Q: How does a nanobody grip a surface where acidic side chains, histidines, aromatic rings and exposed backbone lie close together?

A: It has to cover the nonpolar patches while supplying partners for any polar groups it buries. That is the problem posed by this site on a DUF1273 domain-containing protein from Eubacteriales. The structures and outcomes here are all computed, and none has experimental support.

Q: The target sequence is: MDTRKFTCCFTGHRPQAFPWGYNEEDPRCVNLKHRLKGEILCAIHDHDIHYFLSGMAQGVDTWAAEMVLELQRDYSISLECVLPCRDQASHWPYESRRRYRSILQRCNQVTLLQSQYSQDCFQRRNQYMIDHSRLVIAVWNGTPSGTGNTVRYAKAMGKLVYTLTP

The starting nanobody is: QVQLVETGGGLVQPGGSLRLSCAASGFNFSRHVMGWARQVPGKGLEWVSYIGAGGTALYQDSVKGRFTISRDNAKSTVYLQMNSLKPEDTAVYYCATKNPVGGLKTGNFSWGQGTQVTVSS

Predicted complex (target, then binder):
């Protein structure tokens, strides 16, 4: 069954692209997370979204995944974690790896696109998520980046794109 | 526990109509995607239609324009209105919903027992 009409995916910056870096207690980060959760709620209510895809990168992908899991208390929605390779998180700090594993244990489905890292594995993961979605929630500052490339691909593929600026 | 009970099947002539109903219980129906699939004799199970909580409908190409899926959240019931029926529509029709499944398992569907639809002269 092609369920793309009910599916939303995420794209966005890693922590290093934000002025607050990894400090999630910064009021700017708290504000961005509030707005991101608001976009997830709009996807559910206004666009009949039931399925969410996260690439599980640090930053936006991780925050969005956690929000979807939290919202499962109130909505019948599912989280699929789409991993570019087995080793995506292997070099992250301990707390980030623990957070990553916790989300993978709680999500509804894990999709591992390939076993080993390759130069294009992140691009393939992003395209997979776009191809399986109708709606994209992007956190993007408008500058050239991997996030910008993903937004451009999504628009070329005729997907609805909602962009939050940090 | 999830329960899905289909009714409304039967024997009908080509060009006729039937309305299938699926009564659902054991879950929060108003928040779930609901759907219909069919088992054609000698072939595999194929999807027919799904409807989201907000009313967004999907249809297999072979039934577009002839079948209409709808839901009544107050009655916890999903319907399939089947018009302009063809012999190719002969199948056992199953009501379905996708259940959340945690961890690494693929999401599962819950199915009803099915209702027979036979389109024949």
């Amino acid at each position: 069954m092609d369920t793309r009409k009910f599916t939303c995916c995420f794209t966005g910056h890693r922590p290093q692209a934000f002025p607050w870096g990894y400090n999630e207690e910064d009021p700017r980060c708290v504000n961005l997370k509030h707005r991101l959760k608001g976009e997830i709620l709009c996807a559910i209510h206004d666009h009949d979204i039931h399925y969410f895809l996260s690439g599980m990168a640090q930053g936006v992908d991780t925050w969005a995944a956690e929000m979807v899991l939290e919202l499962q208390r109130d909505y019948s929605i599912s989280l699929e974690c789409v991993l570019p390779c087995r080793d995506q998180a292997s070099h992250w700090p301990y707390e980030s790896r623990r957070r990553y594993r916790s989300i993978l244990q709680r999500c509804n489905q894990v999709t591992l696109l390939q076993s080993q890292y390759s130069q294009d594995c992140f691009q393939r993961r992003n395209q997979y998520m776009i191809d399986h979605s109708r709606l994209v929630i992007a956190v993007w500052n408008g500058t050239p980046s991997g996030t910008g490339n993903t937004v451009r691909y999504a628009k070329a593929m005729g997907k609805l794109v909602y962009t939050l600026t940090p | 526990q999830v329960q899905l009970v289909e009714t409304g099947g039967g024997l009908v002539q080509p060009g006729g109509s039937l309305r299938l109903s699926c009564a659902a219980s054991g879950f929060n129906f108003s928040r779930h995607v609901m759907g219909w699939a069919r088992q054609v004799p000698g072939k595999g199970l194929e999807w027919v239609s799904y409807i989201g909580a907000g009313g967004t409908a999907l249809y297999q190409d072979s039934v577009k324009g002839r079948f209409t899926i709808s839901r009544d959240n107050a009655k916890s019931t999903v319907y399939l209105q089947m018009n302009s029926l063809k012999p190719e529509d002969t199948a056992v029709y199953y009501c379905a919903t996708k259940n959340p499944v945690g961890g690494l398992k693929t999401g599962n569907f819950s199915w009803g027992q099915g209702t027979q639809v036979t389109v024949s002269s």

Numbering runs sequentially along each chain, without an antibody scheme. Each step alters the parent, the best design so far. What do the binder changes Val33→Ile, Thr56→Ser and Gly103→Lys do to complex formation?

A: Val33, in CDR1, rests against target His50. Thr56, in CDR2, packs on target Phe6 and Asp48 and hydrogen-bonds to Asp48. Gly103, in CDR3, pairs its backbone with that of target Cys107. Complex formation is predicted to be strongly disfavoured, and no reliable pose emerges. Serine lacks threonine's methyl and lysine adds bulk, but the blame cannot be apportioned.

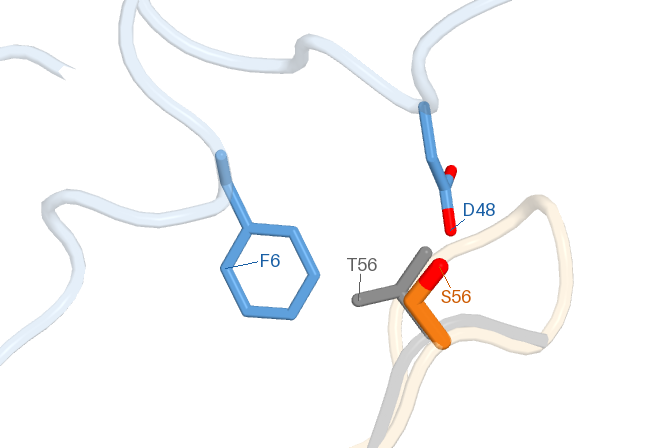
Thr56→Ser on the parent's pose near target Phe6 and Asp48, with the old side chain gray, the new one orange and target residues blue. Dashes in these pictures mark polar contacts in a single prediction; the text follows the consensus of the predictions, so the two can differ.

Q: How does Gly54→Asp compare with the parent?

A: This CDR2 glycine hydrogen-bonds through its backbone to target Asp48. The variant probably underperforms by a wide margin, and its placement is uncertain. A carboxylate so near the target's Asp46 and Asp48 would plausibly be repelled.

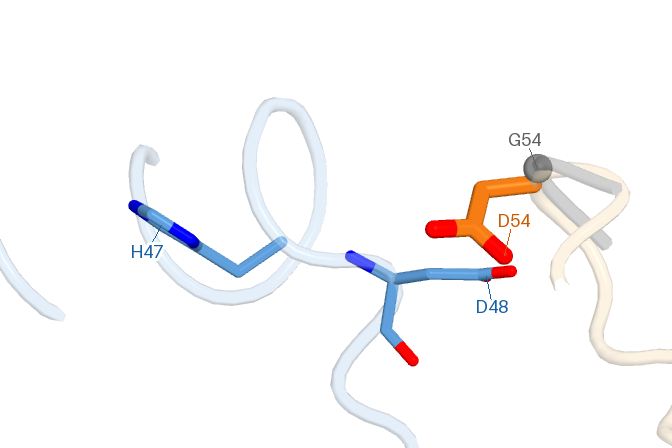
Gly54→Asp on the parent's pose, beside target His47 and Asp48.

Q: Do Gly103→Tyr, Leu104→Asp and Lys105→Asn in CDR3 make the binder stick better?

A: Gly103 has its backbone bond to target Cys107, Leu104 has no consistent partner, and Lys105 grazes target Asn108 and Gln109. No, predicted binding is much worse. There is no trustworthy pose to inspect, and any of these changes could have disturbed the loop.

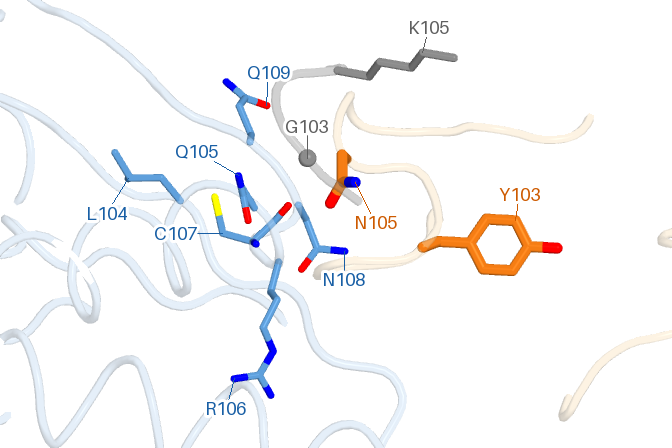
Lys105→Asn and Gly103→Tyr on the parent's pose, near target Cys107, Asn108 and Gln109.

Q: With Arg31→Lys and Gly103→Ala, is binding expected to be kept, gained or lost?

A: Arg31, in CDR1, hydrogen-bonds to the backbone of target Asp74, while Gly103 pairs with Cys107. The variant is likely to lose a great deal of binding, and the model cannot settle where it sits. Lysine keeps the charge but has less reach, and alanine restricts the backbone. Either could matter.

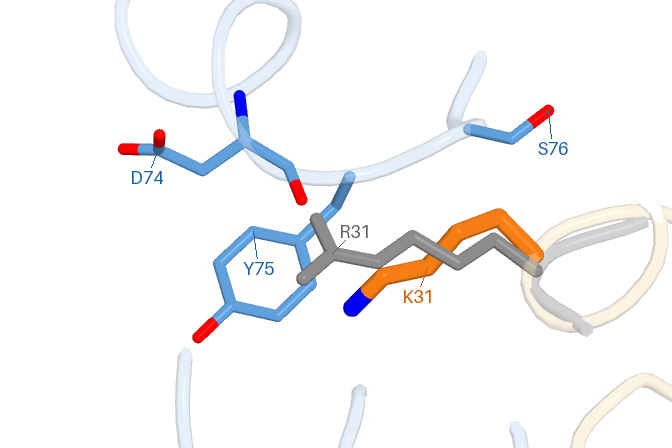
Arg31→Lys on the parent's pose, near target Asp74, Tyr75 and Ser76.

Q: How would binding shift with Ala53→Pro, Gly54→Pro and Leu58→Ile in CDR2?

A: Ala53 and Gly54 make backbone hydrogen bonds to target Asp48, and Ala53 also bonds to His50. Leu58 lies against target Lys5 and Phe6. Predicted binding weakens, with no dependable pose. Proline has no backbone NH to donate, which could undo the bonding to Asp48, though the changes are not separated.

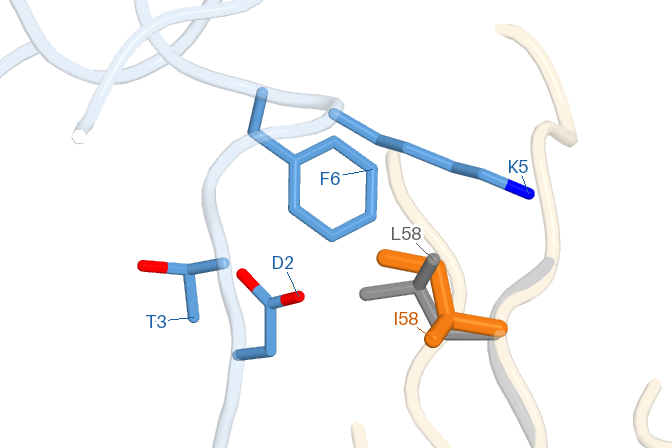
Leu58→Ile on the parent's pose, near target Thr3, Lys5 and Phe6.

Q: What is the effect of Gly54→Ile on complex formation?

A: The glycine offers only its backbone bond to target Asp48. Complex formation is predicted to be favoured, and this design becomes the parent. Ile54 retains the bond and packs against target Asp46 and Asp48. Even acidic residues have carbon surfaces, and isoleucine probably covers them without the repulsion that aspartate would bring.

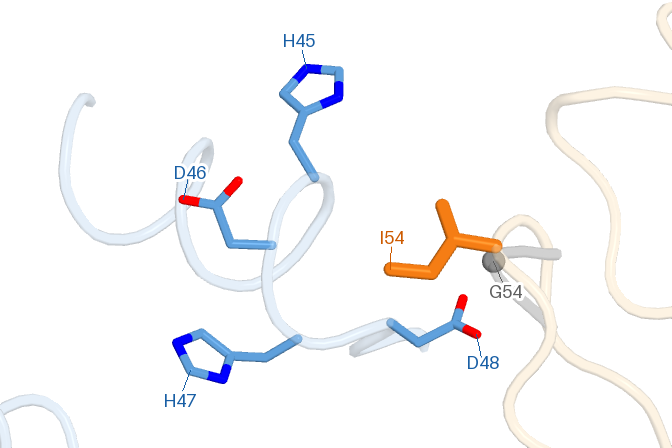
Gly54→Ile beside target His45, Asp46, His47 and Asp48.

Q: How do Val33→Leu and Val101→Gly measure up?

A: Val33 touches target His50, while Val101, in CDR3, has no lasting contact. The pair probably outperforms the parent, and both changes are carried forward. Leu33 reaches target Phe6 as well as His50. The backbone of Gly101 hydrogen-bonds to the backbone of target Ile77 and to Asn108, and binder Gly102 gains a backbone bond to target Ser78. Longer reach and a more pliable loop may both contribute.

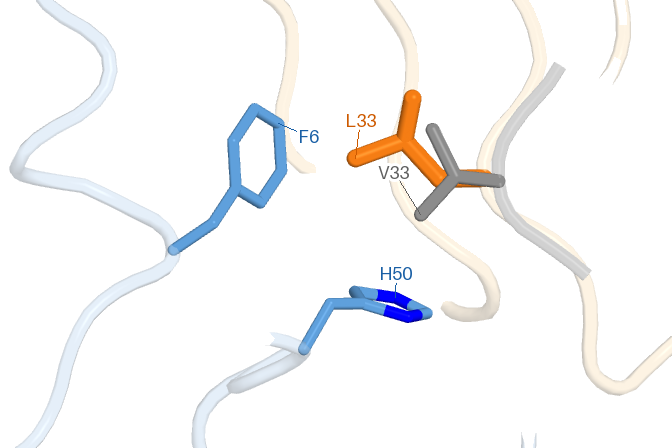
Val33→Leu beside target Phe6 and His50.

Q: Does Leu104→Phe tighten the grip?

A: In this parent, Leu104 rests on target Thr3. Yes, predicted binding improves, and the change stays. Phe104 contacts target Thr3, Phe6 and Tyr51, so its broad ring probably fills space between the target's aromatic side chains. Binder Tyr50 also picks up target Thr3, and framework Gln60 picks up target Met1.

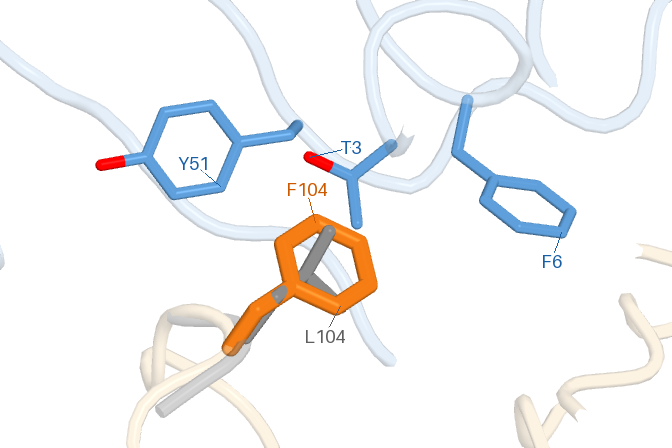
Leu104→Phe among target Thr3, Phe6 and Tyr51.

Q: What should be expected from Ile51→Leu, Gly55→Glu and Lys98→Arg?

A: In CDR2, Ile51 brushes target Phe6 and Gly55 has a backbone bond to Asp48. Lys98, in CDR3, hydrogen-bonds to target Ser76 and Ser78. A large loss of binding is likely. Arg98 keeps both serine partners and adds target His50, and Glu55 keeps the backbone bond, but Leu51 has no regular contact and Gln60 leaves Met1. Placing a glutamate beside Asp48 is one possible cause. Added contacts do not guarantee a better design.

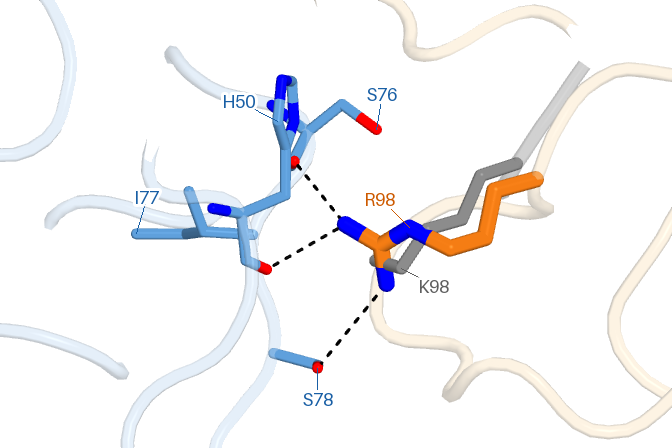
Lys98→Arg near target His50, Ser76, Ile77 and Ser78.

Q: Which way would Tyr50→Val, Thr56→Gly and Gly101→Tyr move binding?

A: Binder Tyr50, in CDR2, covers target Met1, Thr3 and Phe6. Thr56 engages Phe6 and Asp48, and Gly101 bonds to Ile77 and Asn108. Binding would likely weaken sharply. Val50 misses Thr3, Gly56 retains only a backbone bond to Asp48, Tyr101 loses Ile77, and Gln60 loses Met1. Every changed position gives something up, so the damage may be shared.

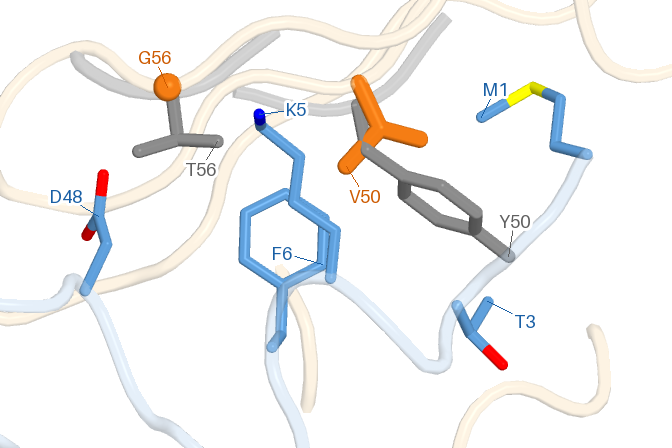
Thr56→Gly and Tyr50→Val near target Met1, Thr3, Phe6 and Asp48.

Q: What does Lys105→Asn alone do to the complex?

A: Lys105 has no persistent target contact in this parent. Complex formation is predicted to be heavily disfavoured. Asn105 has none either, while Gly101 loses its bond to target Asn108 and Gln60 its contact with Met1. Direct contacts do not explain this result. An effect on loop shape or overall charge is possible.

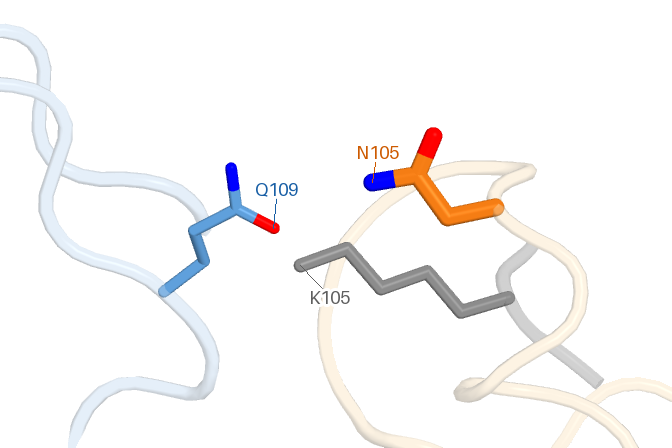
Lys105→Asn near target Gln109.

Q: How does a variant with His32→Arg, Ala57→Thr and Gly103→Thr compare?

A: His32, in CDR1, leans on target Ser76, and Ala57, in CDR2, has a backbone bond to target Lys5. Gly103 now only skims target Tyr51 and Ser78. The variant probably outperforms the parent and replaces it. Arg32 makes only glancing contact with His50 and Ser76, Thr57 keeps the Lys5 bond, and Thr103 packs on Tyr51. That packing may help, but no change is tested alone. Glycine is evidently not essential at 103 in this setting.

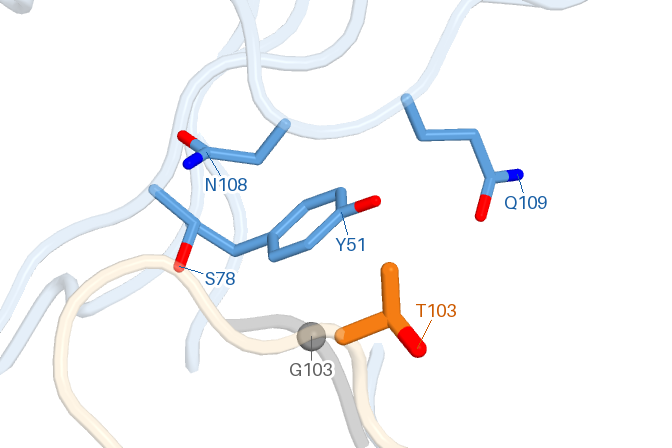
Gly103→Thr near target Tyr51, Ser78, Asn108 and Gln109.

Q: Does Gly101→Ser improve binding?

A: Gly101 hydrogen-bonds through its backbone to target Asn108. No, binding is predicted to be far worse. Ser101 only grazes Asn108, although binder Leu58 gains target Thr3 and binder Thr106 gains target Gln109. The loop probably fits most closely with no side chain here, consistent with the valine and tyrosine designs.

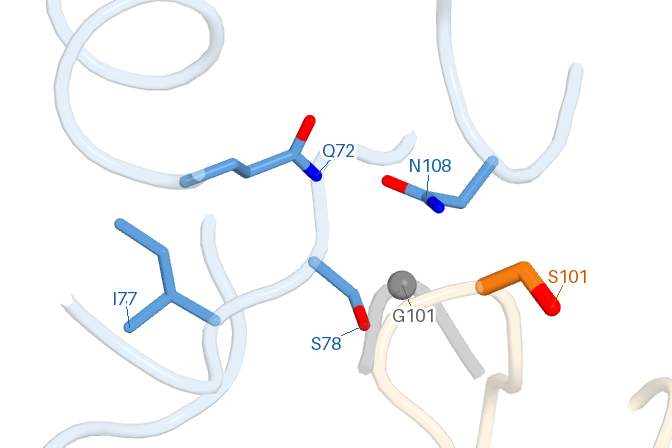
Gly101→Ser near target Ile77, Ser78 and Asn108.

Q: Would Ile54→Arg keep, gain or lose binding?

A: Ile54 lies against target Asp46 and Asp48, with a backbone bond to the latter. The variant is likely to lose binding substantially. Arg54 keeps its Asp48 contacts but leaves Asp46 for target His45, bonding to its backbone, and binder Arg31 loses its packing on target Tyr75. No salt bridge appears despite the nearby acids. Compact nonpolar packing seems to suit this spot better than either charge.

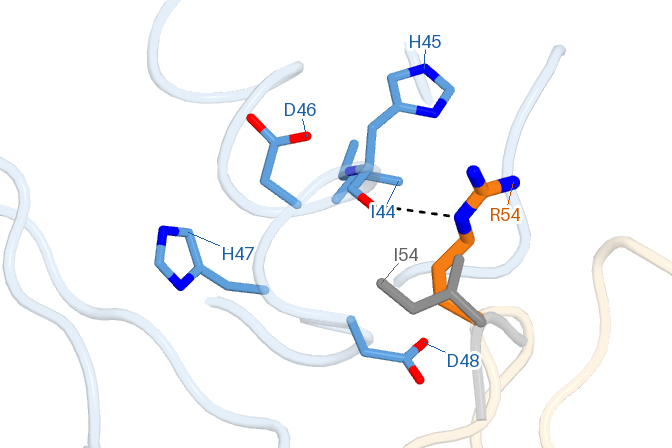
Ile54→Arg beside target His45, Asp46 and Asp48.

Q: How would binding respond to Leu33→Tyr?

A: Leu33 sits against target Phe6 and His50. Binding would likely weaken a great deal. Tyr33 touches the same residues, and Ile54 and Lys98 gain contacts with target His47 and Ser76 respectively. However, Ala53 loses its bond to His50, Arg31 its packing on Asp74, and Tyr50 its contact with Thr3. The larger ring may push its neighbours out of position.

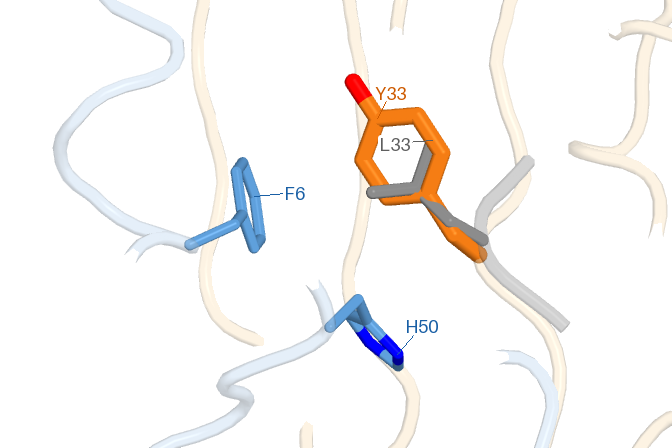
Leu33→Tyr beside target Phe6 and His50.

Q: What is predicted for the complex with Lys98→Phe?

A: Lys98 hydrogen-bonds to Ser78, on a target strand. Complex formation is predicted to be disfavoured. Phe98 finds no stable partner. Binder Leu58, Thr103 and Lys105 gain contacts, while Arg31 and Tyr50 lose packing on target Asp74 and Thr3. Losing the hydrogen bond probably contributes, though the arginine variant shows that keeping it does not ensure a good result.

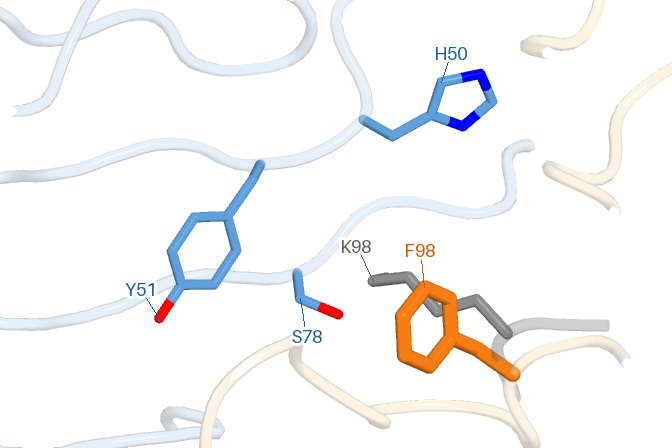
Lys98→Phe near target His50, Tyr51 and Ser78.

Q: How do Tyr50→Phe, Gly52→Val and Lys98→Gly fare against the parent?

A: Tyr50 covers target Met1, Thr3 and Phe6. Gly52, in CDR2, lightly contacts target Phe6, Asp48 and His50, and Lys98 bonds to Ser78. The variant probably falls far short, and no convincing pose is found. Valine could crowd a tight spot and glycine cannot replace lysine's side-chain bond, but the cause remains open.

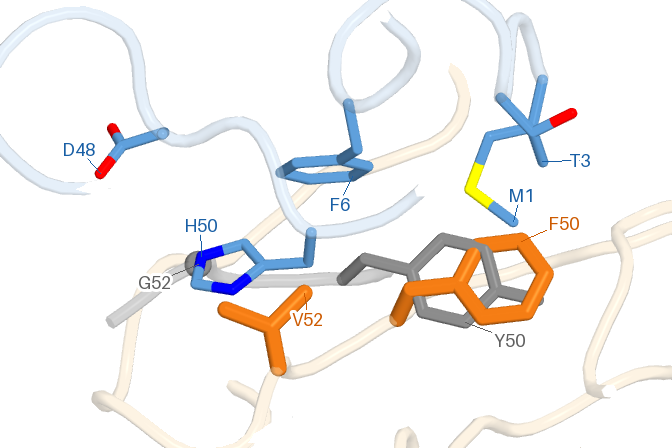
Tyr50→Phe and Gly52→Val on the parent's pose, near target Met1, Phe6, Asp48 and His50.

Q: Do Arg32→Gln and Ile54→Phe make the binder hold better?

A: Arg32 is in marginal contact with target His50 and Ser76, and Ile54 rests on Asp46 and Asp48. No, predicted binding is much poorer. The binder shifts its pose, and neither new residue keeps a steady contact. Arg31, Tyr50 and Thr56 lose packing on target Tyr75, Thr3 and Lys5 respectively. Phenylalanine may be too bulky at 54, although the glutamine could also be responsible.

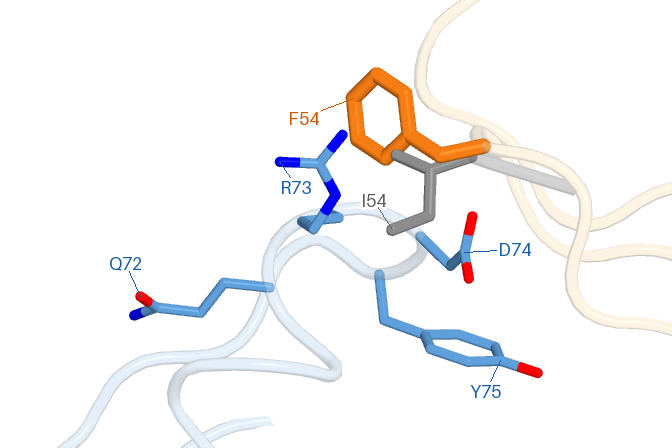
Ile54→Phe with the parent laid onto the new pose, near target Gln72, Arg73, Asp74 and Tyr75.

Q: Which design is best overall?

A: The one combining Arg32, Leu33, Ile54, Thr57, Gly101, Thr103 and Phe104. It is predicted to bind far better than the starting nanobody, with a confidently modelled interface. Its sequence is: QVQLVETGGGLVQPGGSLRLSCAASGFNFSRRLMGWARQVPGKGLEWVSYIGAIGTTLYQDSVKGRFTISRDNAKSTVYLQMNSLKPEDTAVYYCATKNPGGTFKTGNFSWGQGTQVTVSS

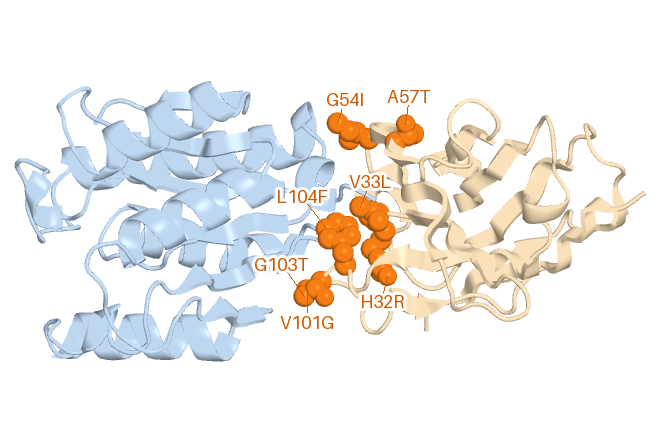
The whole final complex, with the target pale blue, the binder pale orange and side chains that differ from the start as orange spheres.

Q: What does this target want from a binder?

A: The predictions favour a CDR2 whose backbone at 53 to 56 hydrogen-bonds to target Asp48, supported by the Thr56 side chain and a compact, nonpolar Ile54. Around target Phe6 they favour leucine at 33 and an aromatic ring at 104, which also reaches Tyr51 alongside Thr103. Binder Trp47, Tyr50, Leu58 and Gln60 cover the target's N-terminus. The polar contacts to preserve are Arg31 with target Asp74, Lys98 and Gly102 with Ser78, and Gly101 with Asn108.

The predictions argue against either charge at 54, tyrosine at 33, phenylalanine at 98, even a small side chain at 101, and asparagine in place of Lys105. Prolines or an added acid near Asp48 are also suspect, though for proline at 53 and 54 and glutamate at 55 the evidence comes only from combined changes.